# Editing an antibody against a Serratia fimbrial protein

Target, a Serratia fimbrial protein: MTLPTVSDSQLSVMSWTAGRTAFQLSLQNCQGALKSAAAFFEAGPSVDSAGRLRNLSGTAKNVVLQLREGSGSYSPIVAGSPSQIANATYYTIPSTGIATLPYVVEYYAMGAATAGTVVSNVVYTLQYK

Starting antibody Fv: VH: DVQLQESGPSLVKPSQTLSLTCSVTGDSVTSSDWSWIRKFPGNRLEYMGYVNEGGSIYYNPSLKSRISITRDTSKNQYYLDLNSVTTEDTATYYCANYGLSYWGQGTLVTVSA VL: DIVLTQSPATLSVTPGNSVSLSCRASQSVLKFVHWYQQKSHESPRLLIKYASTLESGIPSRFSGSGSGTDFTLSINSVETEDFGMYFCQQYVIEPTTFGGGTKLEIK

Structures and binding effects here all come from prediction, with no laboratory measurement behind them. H: and L: mark the antibody's heavy and light chains, numbered sequentially, and unprefixed residues belong to the target.

The site spans strands and adjoining loops. Initially, the heavy chain meets W16, T17, R20 and R68, the light chain covers A22 to Q24, T100 and P102, and both reach Y74. Each step is compared with the incumbent, the best design so far.

## Step 1: L:S52D

Q: What does L:S52D do in CDR-L2?

A: Predicted binding stays about level. Neither serine nor aspartate keeps a target contact, so the added charge has no evident partner. The starting design remains the incumbent.

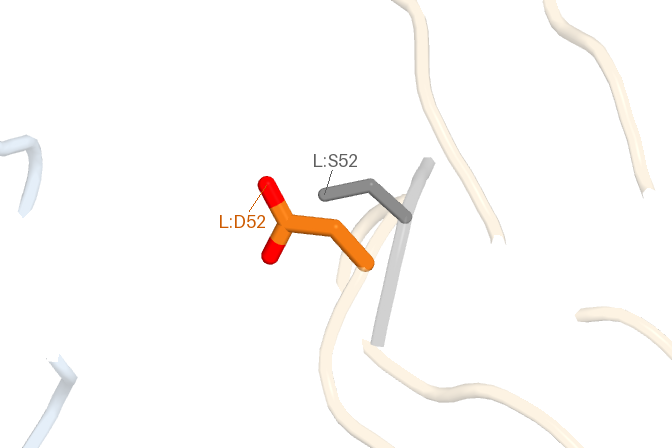
L:S52D has no target residue near enough to draw; close-ups show old side chains in gray, new ones in orange and target residues in blue. Throughout, dashed lines are the polar contacts of just the one model drawn; the text follows the consensus of the predictions, so the two can differ.

## Step 2: H:V29I

Q: How does H:V29I fare in CDR-H1?

A: It is predicted to make little difference and is not kept. Isoleucine adds a carbon, but neither side chain engages the target.

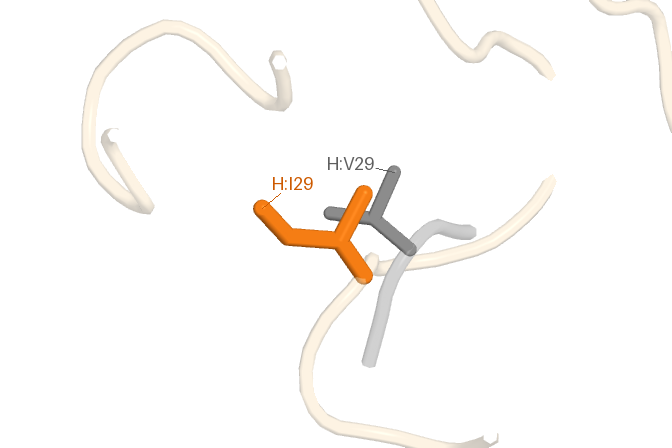
H:V29I, with no target residue close enough to show.

## Step 3: L:I93V

Q: What follows from L:I93V in CDR-L3?

A: Binding is predicted to be essentially unchanged. Isoleucine grazes R20, and valine grazes R20 and T21. Such marginal contacts probably contribute little, and the incumbent stays.

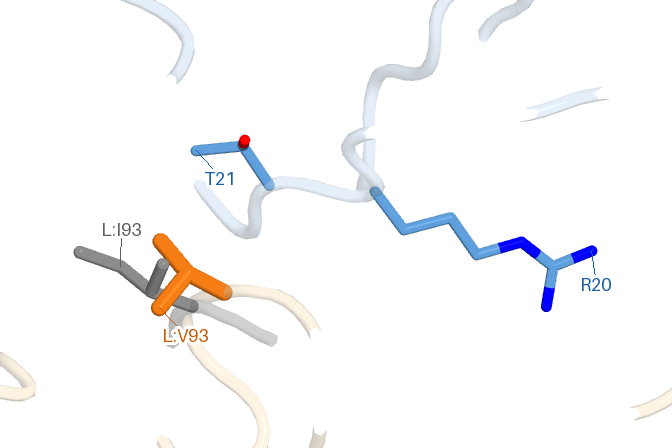
L:I93V beside R20 and T21.

## Step 4: L:F32Y + L:I93V

Q: What happens with L:F32Y + L:I93V?

A: The pair is predicted to weaken binding greatly and is discarded. The variant cannot be placed reliably, so its contacts are unknown. Since L:I93V alone was neutral, suspicion falls on L:F32Y. The phenylalanine of CDR-L1 nestles against A22, F23, Q24 and P102, where an added hydroxyl may lack room or a partner.

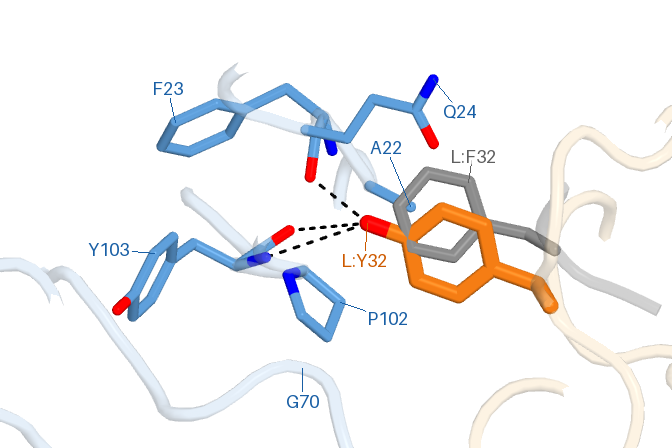
L:F32Y near A22, F23, Q24 and P102.

## Step 5: H:E53W + L:Y91Q

Q: How does H:E53W + L:Y91Q compare?

A: It is predicted to weaken binding sharply, with no trustworthy pose, and is dropped. H:E53 in CDR-H2 forms a salt bridge with R68 and rests against P76. L:Y91 in CDR-L3 hydrogen-bonds to the G70 backbone and lies against Y74. Tryptophan removes the charge and glutamine the ring, so either could be responsible.

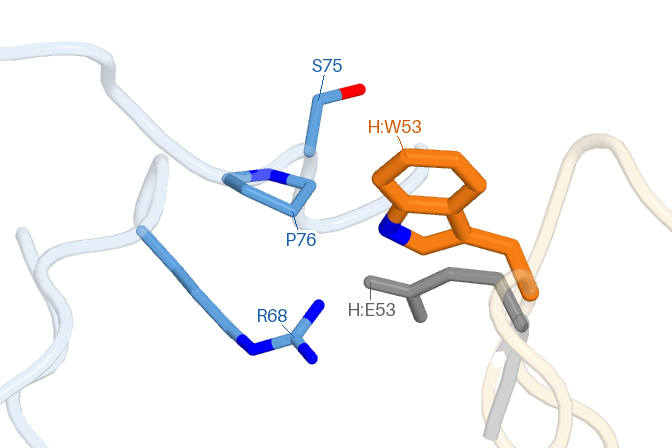
H:E53W near R68, S75 and P76.

## Step 6: L:Y50Q

Q: What is the effect of L:Y50Q in CDR-L2?

A: This edit is predicted to weaken binding severely, so tyrosine stays. Tyrosine hydrogen-bonds to Q24 and T100 while pressing against S71, T100 and P102. Glutamine retains only the P102 contact. Although polar, it apparently cannot replace a broad ring that holds a hydroxyl in position.

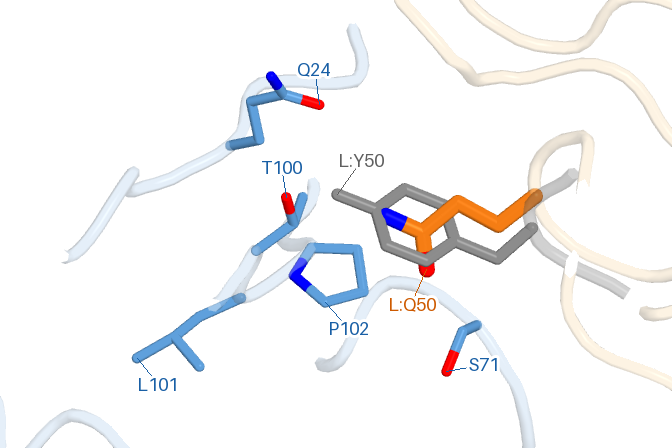
L:Y50Q near Q24, S71, T100 and P102.

## Step 7: H:Y50F + L:F32R + L:V92L

Q: What comes of H:Y50F + L:F32R + L:V92L?

A: Together they are predicted to weaken binding greatly, and none is kept. The pose is too uncertain to read. H:Y50F removes the hydroxyl that bonds to R20, and L:F32R brings charge to a largely nonpolar patch. L:V92 bonds to A22 backbone to backbone, which leucine could in principle preserve. Their separate effects are unknown.

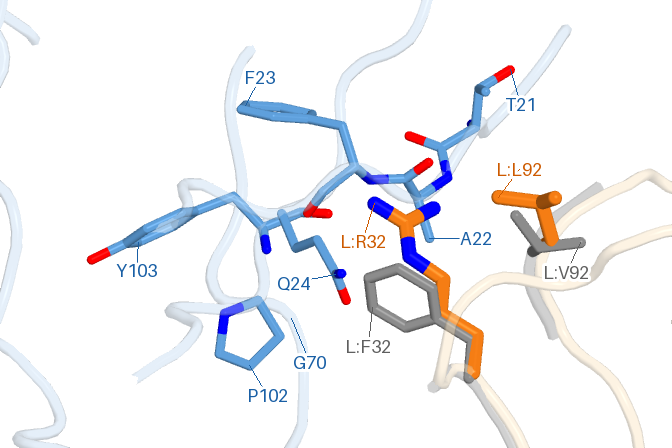
L:F32R and L:V92L, laid onto the earlier design's pose, near A22, F23, Q24 and P102.

## Step 8: H:I57P

Q: What does H:I57P do in CDR-H2?

A: It is predicted to strengthen binding and becomes the incumbent. Neither residue makes a lasting target contact, so contacts do not explain the gain. Proline might steady the loop next to H:S56, which meets W16 and T17.

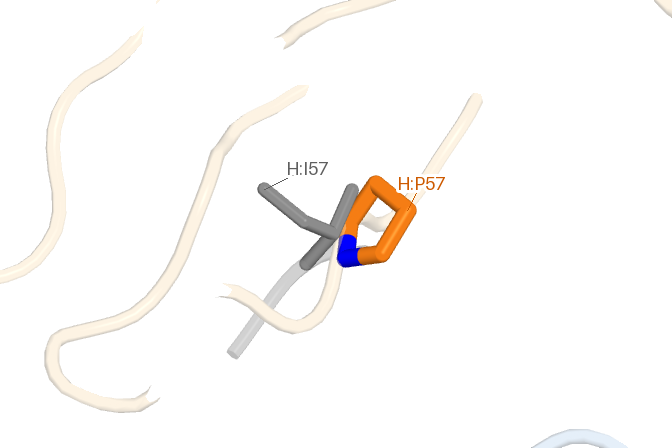
H:I57P, with no target residue near enough to draw.

## Step 9: L:F32L

Q: How does L:F32L fare?

A: Leucine is predicted to weaken binding drastically and is rejected. It still meets A22 and F23 but loses Q24 and P102. The hydrogen bonds from L:H34 to Y74 and from L:Y50 to Q24 and T100 also vanish, despite new contacts from L:L30 and L:E94. Alongside step 4, this suggests that phenylalanine's particular shape seats the surrounding light chain.

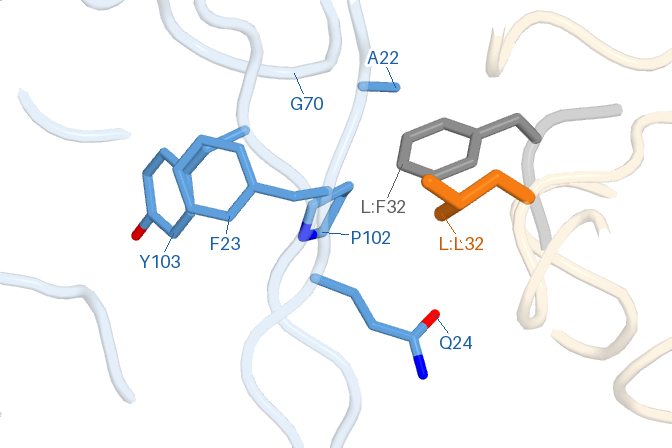
L:F32L near A22, F23, Q24 and P102.

## Step 10: L:E94P

Q: What follows from L:E94P in CDR-L3?

A: It is predicted to weaken binding, so glutamate stays. Both residues only brush R20, leaving the loss unexplained by contacts. Removing a negative charge near arginine, or constraining the loop, might be costly.

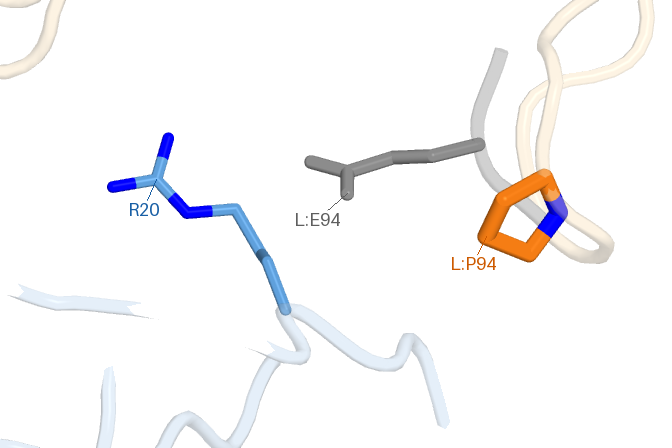
L:E94P beside R20.

## Step 11: L:L30F + L:Y50R + L:Y91W

Q: How does L:L30F + L:Y50R + L:Y91W compare?

A: The combination is predicted to weaken binding and is set aside. L:F30 loses leucine's contact with Q24, and L:R50 keeps only P102. L:W91 gives up G70 and Y74, merely skimming A22. The antibody shifts, rearranging heavy-chain hydrogen bonds around S15 and T17 and breaking the bond between L:H34 and Y74. No single edit can be blamed.

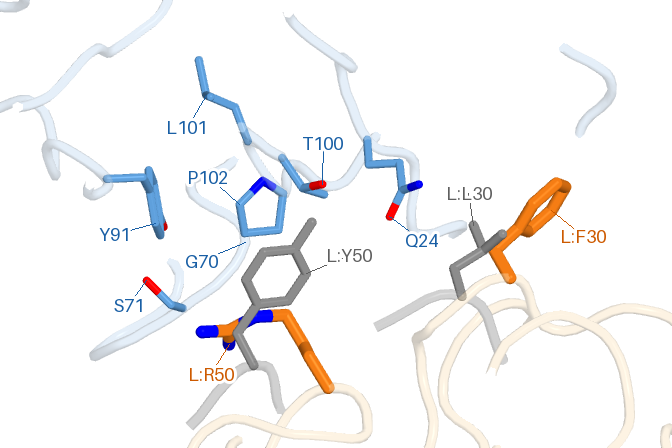
L:Y50R and L:L30F near Q24, Y91, T100 and P102.

## Step 12: H:V29I + H:G54L + L:P95M

Q: What happens with H:V29I + H:G54L + L:P95M?

A: These edits are predicted to weaken binding, and the incumbent holds. In CDR-H2, H:G54 lightly touches S15 and W16, whereas leucine leans on Y108. H:I29 and L:M95 make no steady contact, though L:E94 gains backbone bonds to G19 and R20. Added contacts thus do not ensure a gain. H:V29I was neutral earlier, so the other two edits are likelier causes.

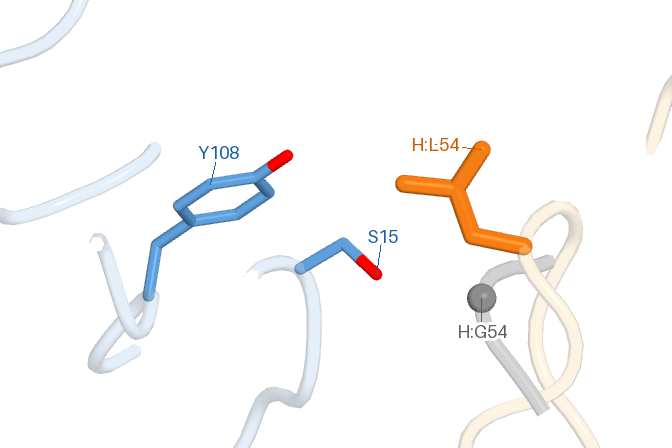
H:G54L near S15 and Y108.

## Step 13: H:G54D + H:S56R + L:Y50F

Q: What comes of H:G54D + H:S56R + L:Y50F?

A: The set is predicted to weaken binding and is not adopted. H:D54 only skims S15 and Y108. H:R56 keeps W16 but loses serine's bond to the T17 backbone. L:F50 still covers T100 and P102 but has no hydroxyl to bond with Q24 and T100. These lost bonds plausibly outweigh new contacts from L:K31 and L:E94.

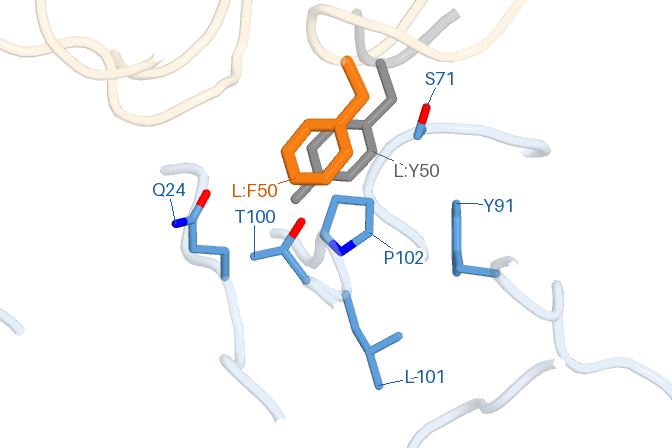
L:Y50F near Q24, T100 and P102.

## Step 14: H:G54N + L:T53I

Q: How does H:G54N + L:T53I fare?

A: The pair is predicted to strengthen binding and joins H:I57P in the incumbent. H:N54 sits against S15 and hydrogen-bonds to its backbone, which neither leucine nor aspartate did. Its amide can both donate and accept such bonds. In CDR-L2, L:I53 reaches the target's Y91, which threonine did not, and H:P57 now contacts W16. Either edit or both may supply the gain.

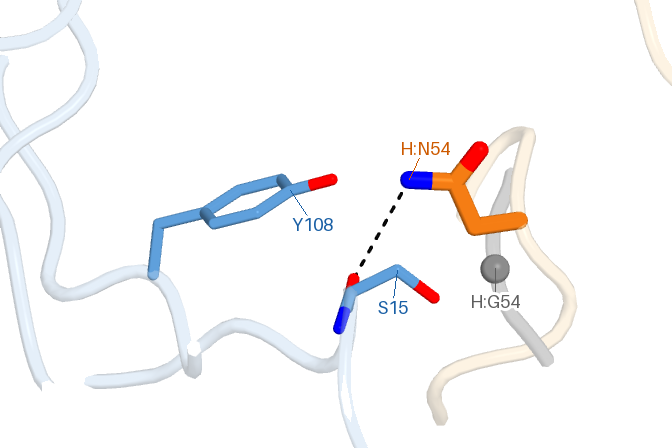
H:G54N near S15 and Y108.

## Step 15: H:V29I

Q: What does H:V29I do in this incumbent?

A: Predicted binding again hardly moves. The position still makes no stable target contact, and valine remains.

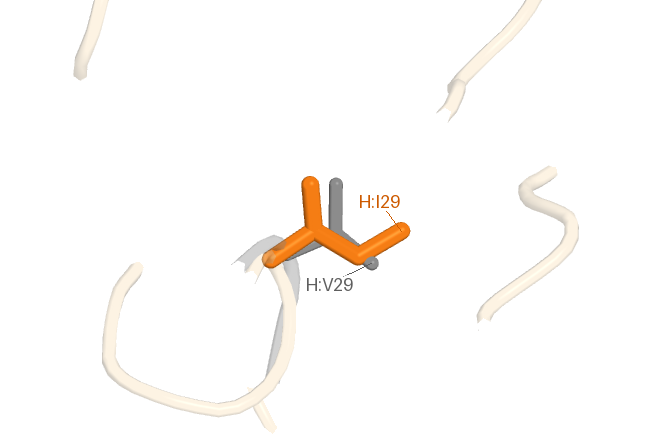
H:V29I, with no target residue close enough to appear.

## Step 16: H:D33A + L:K49F + L:I93R

Q: What follows from H:D33A + L:K49F + L:I93R?

A: They are predicted to weaken binding and are left out. Alanine abolishes the salt bridge from H:D33 in CDR-H1 to R20. The framework's L:F49 meets S71 more fully than lysine did, while L:R93 only grazes R20. CDR-H2 contacts reshuffle, with H:N52 gaining a bond to R20 and H:S56 switching from T17 to S15. The missing salt bridge is a plausible cause, though it is not isolated.

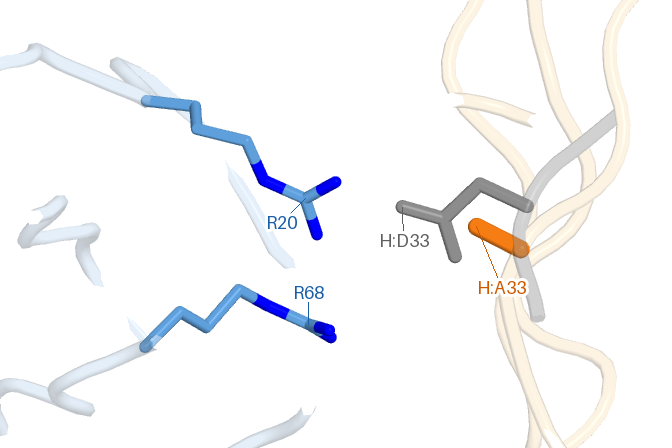
H:D33A near R20 and R68.

## Step 17: H:S32K + H:D33E + L:A51T

Q: How does H:S32K + H:D33E + L:A51T compare?

A: This trio is predicted to strengthen binding and becomes the incumbent. The longer H:E33 forms salt bridges with both R20 and R68, where aspartate reached only R20. H:K32 and L:T51, like their predecessors, hold no target contact. L:K31 gains T100, while H:Y50 loses its bond to R20 and L:I53 leaves Y91. The extra salt bridge is an appealing explanation, but the edits were not tried separately.

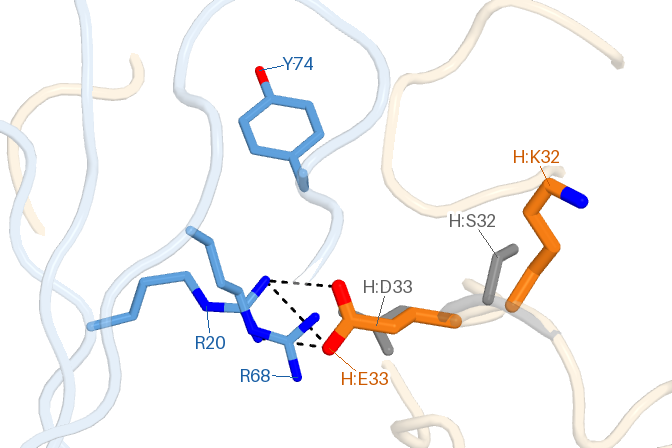
H:D33E and H:S32K near R20, R68 and Y74.

## The resulting design

The best design carries H:S32K + H:D33E + H:G54N + H:I57P + L:A51T + L:T53I. It is predicted to bind far more strongly than the start, with a confidently modelled interface.

Final sequence: VH: DVQLQESGPSLVKPSQTLSLTCSVTGDSVTSKEWSWIRKFPGNRLEYMGYVNENGSPYYNPSLKSRISITRDTSKNQYYLDLNSVTTEDTATYYCANYGLSYWGQGTLVTVSA VL: DIVLTQSPATLSVTPGNSVSLSCRASQSVLKFVHWYQQKSHESPRLLIKYTSILESGIPSRFSGSGSGTDFTLSINSVETEDFGMYFCQQYVIEPTTFGGGTKLEIK

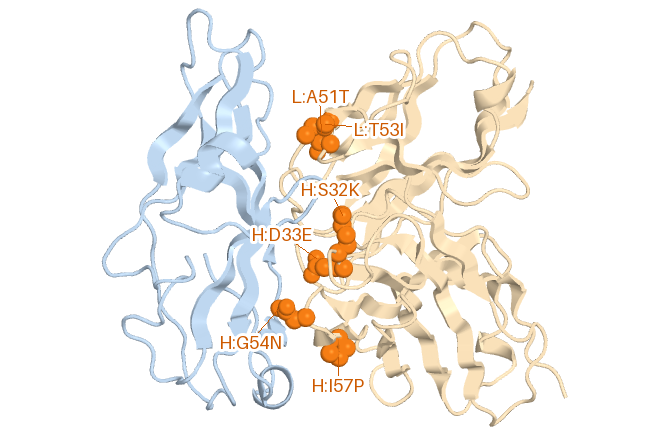
The final complex, with the target pale blue, the binder pale orange and side chains that differ from the start as orange spheres.

## What this target wants

The predictions favor acidic side chains facing R20 and R68, with glutamate at H:33 and H:53, and also at L:94 near R20. Along S15 to T17, they favor small polar residues at H:N52, H:N54 and H:S56, followed by proline at H:57.

On the light chain, the clearest preferences are phenylalanine at L:32, against A22 to Q24 and P102, and tyrosine at L:50, bonding to Q24 and T100. L:Y91, L:H34 and H:Y98 surround Y74 in the model, although none was changed alone.

The predictions argue against reshaping L:F32, replacing L:Y50 or putting proline at L:94, and less directly against removing the acids at H:33 and H:53. Conservative swaps at H:29 and L:93, or an acid at L:52, offer no computed benefit.